# A nanobody against the lipoprotein TssJ

The starting design is a 119-residue nanobody that sits across a helix, a strand and nearby loops of TssJ, a type VI secretion system lipoprotein from the Bacteroidota/Chlorobiota group. All structures and binding effects here are predictions, not measurements, and may be mistaken.

Target sequence: MKKNIHYILIFSFLIFFIEGCDEGISPEEEPLVAEAHGIEGTLYFTNWPPADSVIDLRLVAFLNYPPVDIISEVLQGRAKYTDKLPYGVDSINFTLILNPLPADTIRCIAVGQQFGNNIQEDWRLVGVYYTPGDSSFPGRVFIPPDSIVGGINIKVDYKKLPPQP

Starting binder sequence: QVQLVESGGGLVQAGGSLRLSCAASGSISSDYFMGWYRQAPGKQRELVAAISDNGNTYYADSVKGRFTISRDNAKNTVYLQMNSLKPGDTAVYYCNLKYLPSSDGPQYWGQGTQVTVSS

Computed backbone of the complex, before any changes:
């Protein structure tokens, strides 16, 4: 079939034997999950404020706690966040990929809302992840290498906002 | 893709001033910060100042009151006016542009410009 494959195999010959075909390609479909590093879970929303006060809404993972502020942590590479979350839903599943990190610990996971037009000052936390059974401090999450940690569920009740850091 | 070109660095005596410029070219969309980071030898890179495409500004505490960031929207250029310079401001200053809509969205860096403040 491929004569150039034979001679290529010969000069690194054992390794090359056309293993570069689909056999060499077959792992490509799986490794993305094995190379993924992050968190996933479900956000639950109640008591939405008016839509025009929810200018932006994100799930944010802070690598530093307490954060200086959301934008500062983002600009300094100490916060990661999802794309914009939808307004008015009862719940949404999320996945936040944190590649390319080795093992790391997220120190606070929160839902942040931009409520006014000043992108630096008009953000607030509207929900915080707590380890089940302990709401005295934001839940820290260790993420092993090549792993997505599930069960990161946050209840956002706009009538009961969390303490702001 | 975006390219960033810094200029305006140099040697200046303590108490002096410099003005850095960063021209952005390429396909530039909305919802971003442009700004300046600096890295002194043996230290980690740190944010100095940033300005959003809407004009909102951020300053590190160490430069508040001495540095001013501004932008010329028509030229996609940001400026950092650095007054009352101290030897501790000596570093390579890097221009940066970061898109905000996605955490994994594109981020671009300039090549850096040296600022040296002599005592």
């Amino acid at each position: 079939m491929k004569k150039n494959i034979h001679y290529i195999l010969i000069f690194s010959f054992l390794i090359f034997f056309i293993e570069g075909c689909d056999e060499g390609i077959s792992p490509e479909e799986e490794p993305l999950v094995a190379e993924a590093h992050g968190i996933e879970g479900t956000l639950y929303f109640t008591n939405w404020p008016p839509a025009d006060s929810v200018i932006d809404l994100r799930l944010v993972a802070f690598l530093n706690y307490p954060p200086v502020d959301i934008i500062s942590e983002v600009l300094q590479g100490r916060a990661k966040y999802t794309d914009k979350l939808p307004y008015g839903v009862d719940s949404i599943n999320f996945t936040l990929i944190l590649n390319p990190l080795p093992a790391d610990t997220i120190r606070c996971i929160a839902v942040g809302q931009q409520f006014g037009n000043n992108i630096q000052e008009d953000w607030r936390l509207v929900g915080v992840y707590y380890t089940p059974g302990d709401s005295s401090f934001p839940g820290r999450v260790f993420i092993p290498p090549d792993s997505i940690v599930g069960g990161i569920n946050i209840k956002v009740d706009y009538k009961k906002l969390p303490p702001q850091p | 893709q975006v390219q960033l070109v810094e200029s305006g660095g140099g040697l200046v005596q303590a108490g002096g001033s410099l003005r850095l410029s960063c021209a952005a070219s390429g396909s530039i969309s909305s919802d971003y910060f442009m700004g300046w980071y600096r890295q002194a030898p043996g230290k980690q890179r740190e944010l100095v100042a940033a300005i959003s495409d809407n004009g909102n500004t951020y300053y590190a505490d160490s430069v508040k009151g001495r540095f001013t960031i501004s932008r010329d929207n028509a030229k996609n250029t940001v400026y950092l006016q650095m007054n009352s310079l101290k030897p501790g401001d000596t570093a390579v200053y890097y221009c940066n542009l970061k898109y905000l809509p996605s955490s994994d969205g594109p981020q671009y860096w300039g090549q850096g410009t040296q600022v040296t403040v002599s005592s």

Numbering runs sequentially along each chain and follows no antibody scheme. The binder's CDR1 residue Phe33 and framework residues Tyr37 and Leu47 gather around Leu75 on the target helix. In CDR2, Asn56 and Tyr58 reach the target loop bearing Ile119 and Gln120. In CDR3, Leu100 and Ser103 hydrogen-bond to the target's Tyr81, and the backbone of Pro101 to its Arg58. Each step mutates the working design, meaning the best one so far.

## CDR2 beside the target's helix and loop

The first step is Ser52Gly, at a binder position with no steady target contact. Relative to the working design, it makes the nanobody a poorer predicted binder and is set aside.

Gly52 only grazes the target's Gln120. The binder's Phe33 and Asn54 gain contact with Gln120, but Phe33 and Asn56 leave the target's Ile119, and Tyr58 loses its hydrogen bond to the target's Ser72. Serine may help hold CDR2 in shape without touching the target itself.

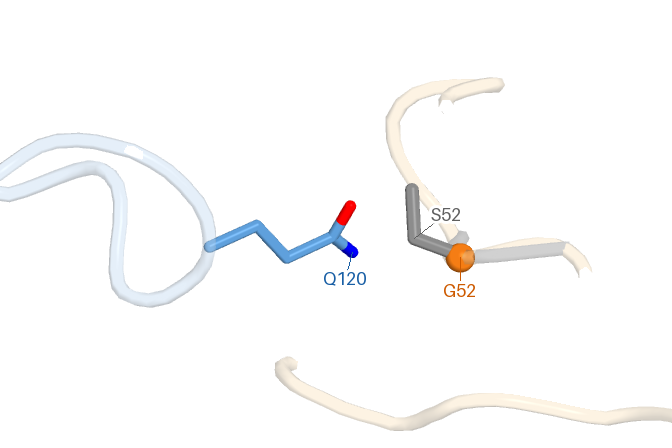
Ser52Gly near the target's Gln120, with the old binder laid onto the new pose, the old side chain in gray, the new residue in orange and the target in blue. These views use one predicted model apiece and draw its polar contacts as dashes; the description keeps to bonds found in a majority of the models.

Next comes Tyr58Leu/Ser103Phe. The binder's Tyr58 hydrogen-bonds to the target's Ser72 and rests against Gln120, while Ser103 lies against the target's Lys80 and Tyr81 and hydrogen-bonds to the Tyr81 backbone. The variant is predicted to be a far worse binder than the working design and is dropped.

No reliable pose emerges, and this step alone cannot say which mutation is responsible.

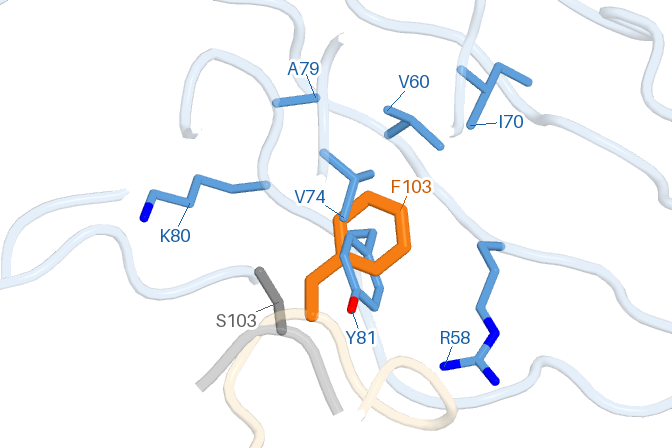
Ser103Phe near the target's Val74, Lys80 and Tyr81, with the variant laid onto the earlier pose.

Tyr58Leu is then tried alone, removing the same ring and hydroxyl. Following this mutation, the binder is expected to hold the target about as tightly as the working design, which stays unchanged.

Leu58 touches the target's Ile71, Ser72, Leu75 and Gln120, so added hydrophobic contact may offset the lost hydrogen bond. This points to Ser103Phe as the likely trouble in the previous pair.

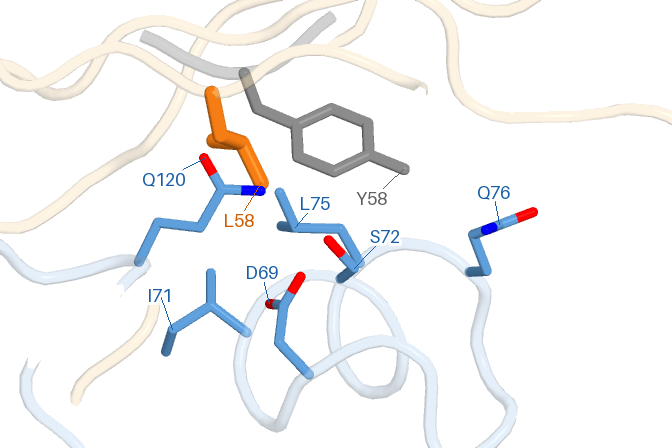
Tyr58Leu among the target's Ile71, Ser72, Leu75 and Gln120.

## CDR3 along the target's strands

Asp104Gly removes a binder side chain that only brushes the target's Ile97. Think of it as a large downgrade to predicted binding, and one that is not kept.

The complex has no dependable pose. So faint a contact does not explain the loss, though glycine may make CDR3 too flexible.

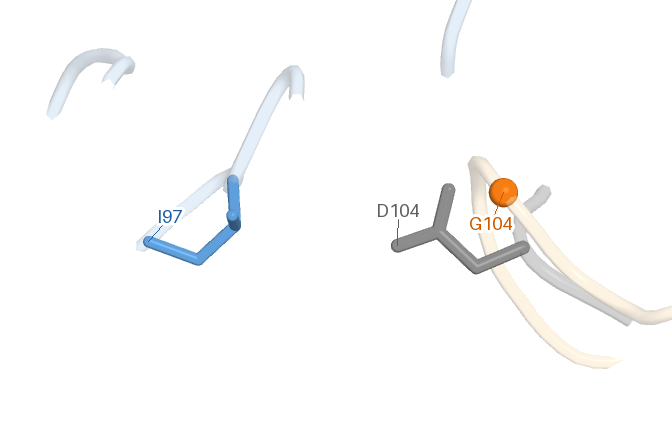
Asp104Gly near the target's Ile97.

Asp104Met replaces the same aspartate, at the edge of the target's Ile97, with a longer, nonpolar side chain. The likely effect is that binding gets much weaker, so Asp104 stays.

Again the binder cannot be placed with confidence. Flexibility alone would not account for both substitutions, and the position may need a polar group.

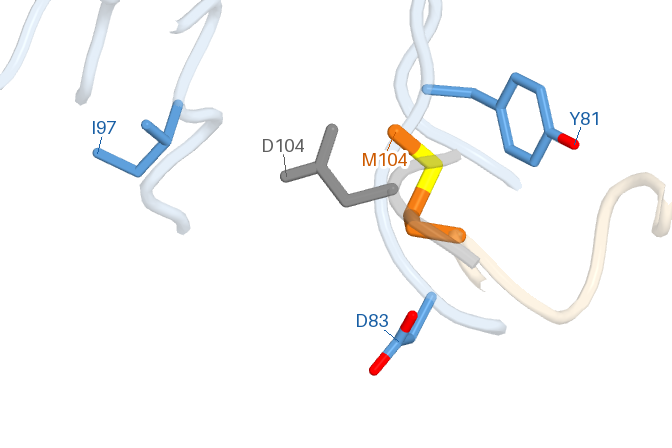
Asp104Met near the target's Tyr81, Asp83 and Ile97, with the variant laid onto the earlier pose.

Ser103Gln lengthens the binder side chain that meets the target's Lys80 and Tyr81. The computed result is a large loss relative to the working design, and the mutation is discarded.

No trustworthy pose is found. Glutamine can form hydrogen bonds, but its amide probably lies too far from the main chain to replace the serine hydroxyl.

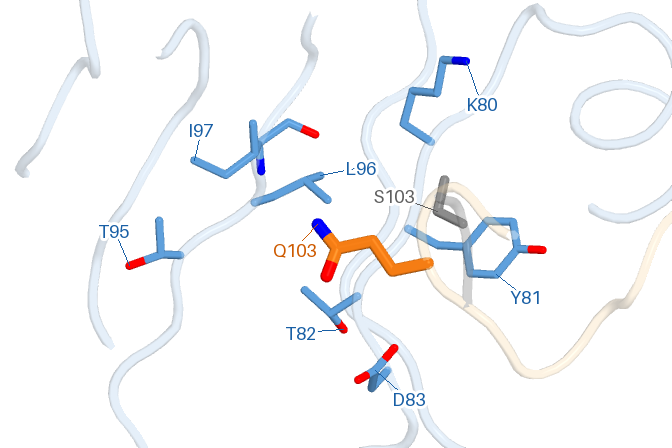
Ser103Gln near the target's Lys80, Tyr81 and Asp83, with the variant laid onto the earlier pose.

Leu100Met changes a binder residue whose contact is a hydrogen bond from its own backbone to the target's Tyr81. Relative to the working design, it makes the nanobody a better predicted binder, and Met100 is carried forward.

The backbone bond survives, and the side chain now reaches the target's Leu75. Elsewhere, the backbone of the binder's Tyr59 gains a hydrogen bond to the target's Gln120. Unbranched, flexible methionine can plausibly extend to a hydrophobic surface that leucine misses.

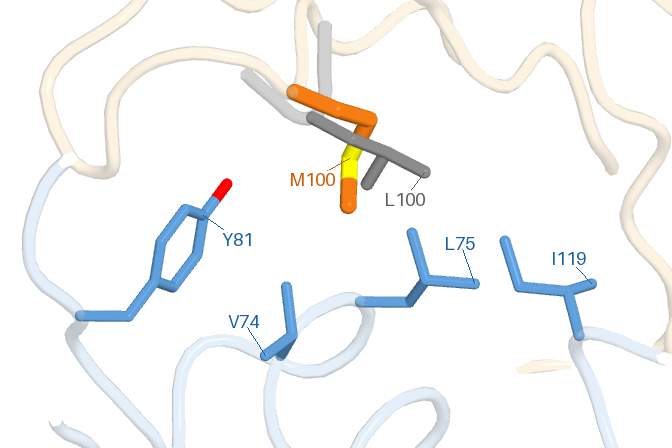
Leu100Met near the target's Val74, Leu75, Tyr81 and Ile119.

## The CDR loops around the target's Leu75, Tyr81 and Ile119

The next step is Asn56Ser/Tyr58Leu. The binder's Asn56 rests on the target's Ile119, while Tyr58 now hydrogen-bonds to the target's Asp69 and Ser72 and touches Ile71 and Gln120. The variant is predicted to be a better binder and becomes the working design.

Ser56 keeps the Ile119 contact, and Leu58 lies against the target's Ile71, Leu75 and Gln120. The binder's Phe33 gains contact with the target's Ile71, and Leu47 with Ser72. Smaller side chains may let this face settle against the helix. Tyr58Leu was neutral before Met100 arrived and Asn56Ser is untested alone, so the credit belongs to the pair.

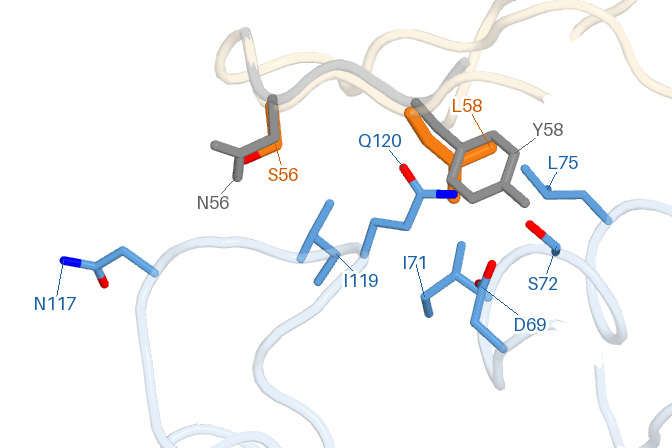
Asn56Ser/Tyr58Leu beside the target's Ile71, Leu75, Ile119 and Gln120.

Ser103Val swaps the binder hydroxyl that bonds to the target's Tyr81 backbone for a small, branched hydrophobic group. Following this mutation, the binder is expected to hold the target far less tightly, so serine remains.

The pose becomes uncertain. Valine cannot supply the side-chain hydrogen bond, and even its modest extra bulk may crowd the strand.

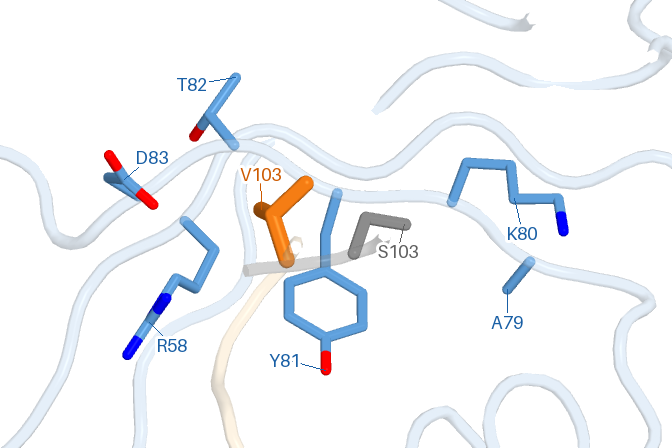
Ser103Val near the target's Lys80, Tyr81 and Asp83.

Phe33Tyr/Ser52Phe alters both CDR1 and CDR2. The binder's Phe33 touches the target's Ile71, Leu75 and Ile119, whereas Ser52 has no lasting contact. Think of the pair as a downgrade to predicted binding, with neither mutation retained.

Tyr33 keeps only Leu75, and Phe52 takes over Ile71 and Ile119. The binder's Asn54 gains a hydrogen bond to the target's Asn117 backbone, but Leu47 loses the target's Ser72. The rings may compete for the same patch, although their effects cannot be separated.

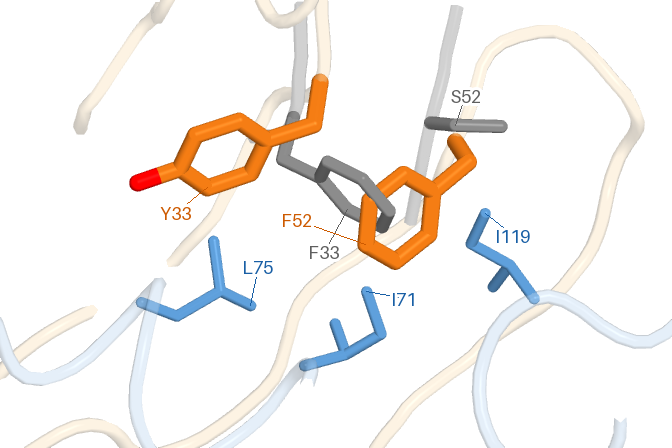
Phe33Tyr/Ser52Phe beside the target's Ile71, Leu75 and Ile119.

Asp104Gln puts a neutral amide in place of the binder's aspartate, which now skims the target's Ile97 and Asn99. The likely effect is that binding gets neither stronger nor weaker, and the working design keeps Asp104.

Gln104 hydrogen-bonds to the backbone of both target residues, yet exposed bonds often gain little over bonds to water. Together with the glycine and methionine results on the earlier design, this suggests that polarity matters here more than charge.

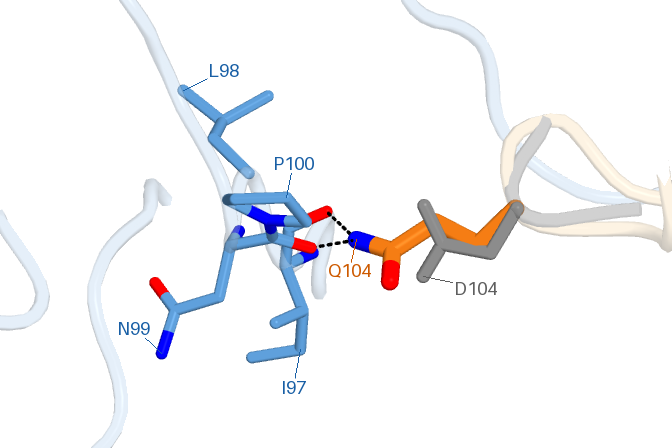
Asp104Gln beside the target's Ile97 and Asn99.

Ser103Gly removes the binder side chain that rests against the target's Tyr81 and bonds to its backbone. The computed result is a loss relative to the working design, so it is not adopted.

Gly103 makes only glancing contact with the target's Tyr81 and Asp83. The binder's Ser102 picks up a hydrogen bond to Asp83, but Leu47 loses the target's Ser72 and Leu75. The penalty is milder than with larger residues, consistent with glycine giving up the hydroxyl without adding bulk.

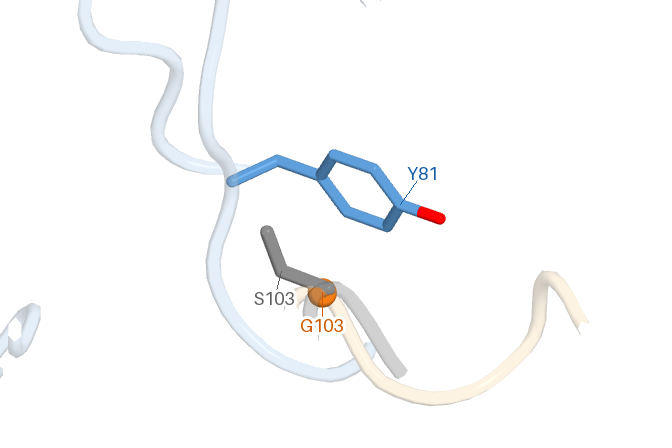
Ser103Gly near the target's Tyr81, with the old binder laid onto the new pose.

Ala50Phe enlarges a CDR2 residue that just reaches the target's Leu75. Relative to the working design, it makes the nanobody a far poorer predicted binder and is rejected.

The binder's Phe50 and Lys98 now press against Leu75, but Met100 loses that contact and Leu47 loses the target's Ser72. The ring probably wedges into an already occupied space, displacing useful neighbours.

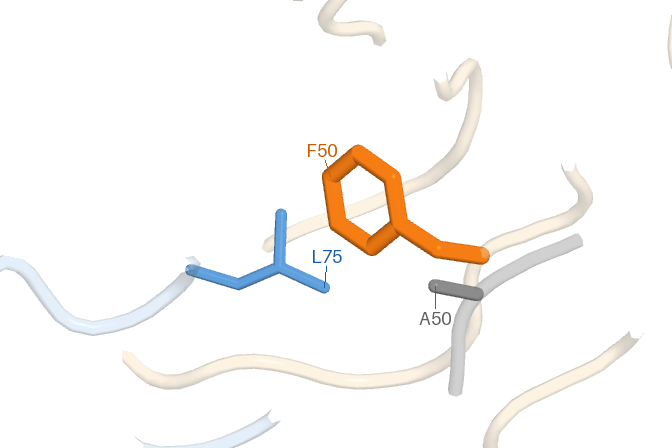
Ala50Phe against the target's Leu75.

Ser103Arg places a long, positively charged side chain where the binder's serine bonds to the target's Tyr81 backbone. The variant is predicted to be a far worse binder than the working design and is left behind.

It yields no credible pose. As with phenylalanine, glutamine and valine, extra bulk and loss of the short hydroxyl are the likely causes.

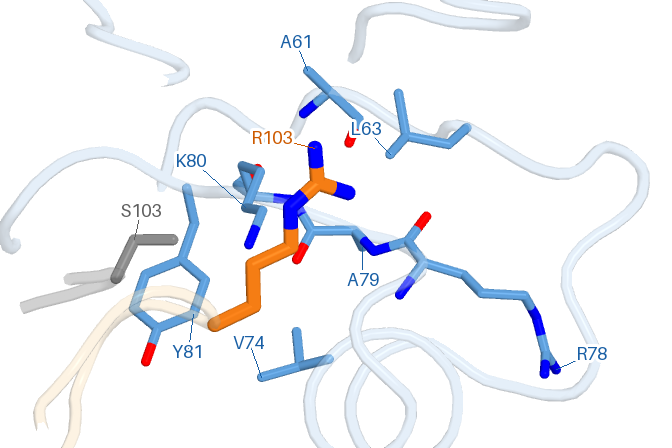
Ser103Arg near the target's Arg78, Lys80 and Tyr81, with the variant laid onto the earlier pose.

Ser56Asp/Ser103Gly changes the binder serines that touch the target's Ile119 and Tyr81, respectively. Following these mutations, the binder is expected to hold the target less tightly, and both serines stay.

Asp56 still meets Ile119, while Gly103 again only brushes the target's Tyr81 and Asp83. Ser103Gly alone gave a comparable loss, so the aspartate need not be at fault, though it brings no rescue.

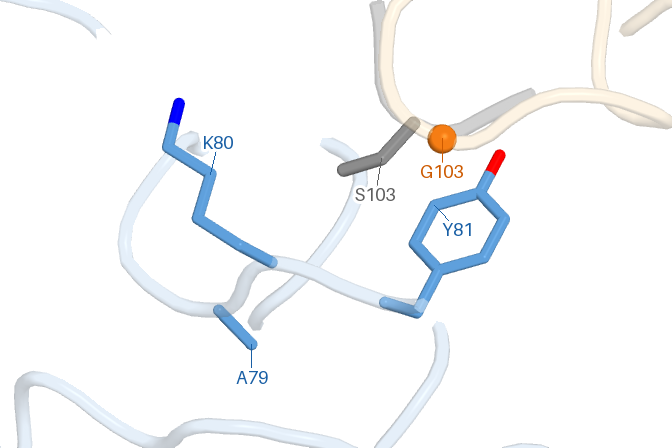
Ser103Gly, from the Ser56Asp/Ser103Gly variant, near the target's Ala79, Lys80 and Tyr81.

Ser56Glu puts a longer, acidic side chain at the binder position resting on the target's Ile119. Think of it as a neutral mutation for predicted binding, leaving the working design as it is.

Glu56 maintains the contact, as asparagine, serine and aspartate do. The position may be open enough for a charged tip to stay in water.

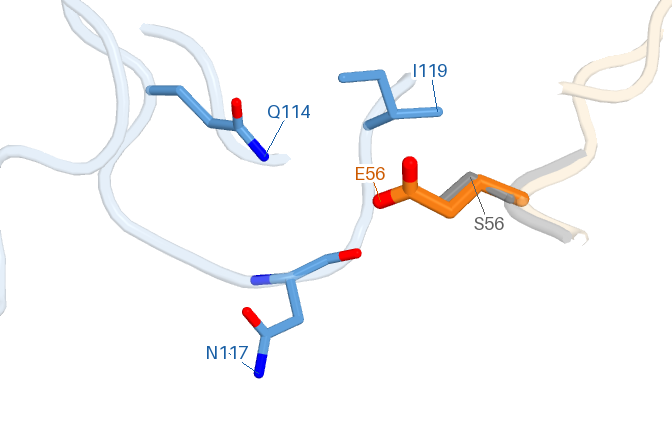
Ser56Glu near the target's Gln114, Asn117 and Ile119.

Phe33Leu trims the binder ring that touches the target's Ile71, Leu75 and Ile119 to an aliphatic side chain. The likely effect is that binding gets stronger, and Leu33 joins the working design.

Leu33 gives up Ile71 but keeps Leu75 and Ile119. The binder's Ser56 now hydrogen-bonds to the backbone of the target's Asn117 and Ile119, and Leu58 also reaches Ile119. The smaller residue appears to let CDR2 close against the target loop.

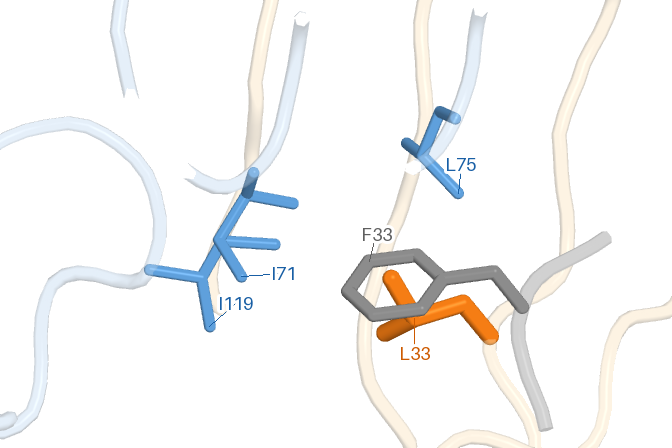
Phe33Leu beside the target's Ile71, Leu75 and Ile119.

## The whole interface

The best design overall carries Phe33Leu/Asn56Ser/Tyr58Leu/Leu100Met. It is predicted to bind far better than the starting design, and its interface is modelled with confidence.

Final binder sequence: QVQLVESGGGLVQAGGSLRLSCAASGSISSDYLMGWYRQAPGKQRELVAAISDNGSTLYADSVKGRFTISRDNAKNTVYLQMNSLKPGDTAVYYCNLKYMPSSDGPQYWGQGTQVTVSS

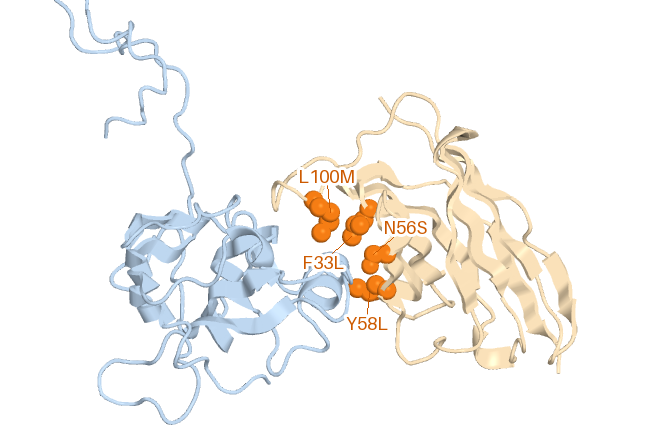
The final complex, with the target in pale blue, the binder in pale orange and the side chains that differ from the start as orange spheres.

The predictions favor covering the target's Ile71, Leu75 and Ile119 with moderately sized hydrophobic side chains: leucine at binder positions 33 and 58, and methionine at 100. The binder's Tyr37 and Leu47, never varied, also hold the helix, with Tyr37 bonding to the Leu75 backbone.

Around that patch, they favor well-placed hydrogen bonds. The binder's Ser103 is the most demanding residue tested, apparently needing both its small size and its hydroxyl to meet the target's Tyr81 backbone. Ser56 bonds to the backbone of the target's Asn117 and Ile119, although glutamate was tolerated there before Leu33 arrived. Position 104 suits polar aspartate or glutamine. The backbones of the binder's Tyr59, Met100 and Pro101 anchor it to the target's Gln120, Tyr81 and Arg58, respectively.

The predictions disfavor every replacement tried for Ser103, glycine at 52 or 104, methionine at 104, phenylalanine at 50, and Tyr33 paired with Phe52. This target seems to prefer side chains that fit together without displacing their neighbours.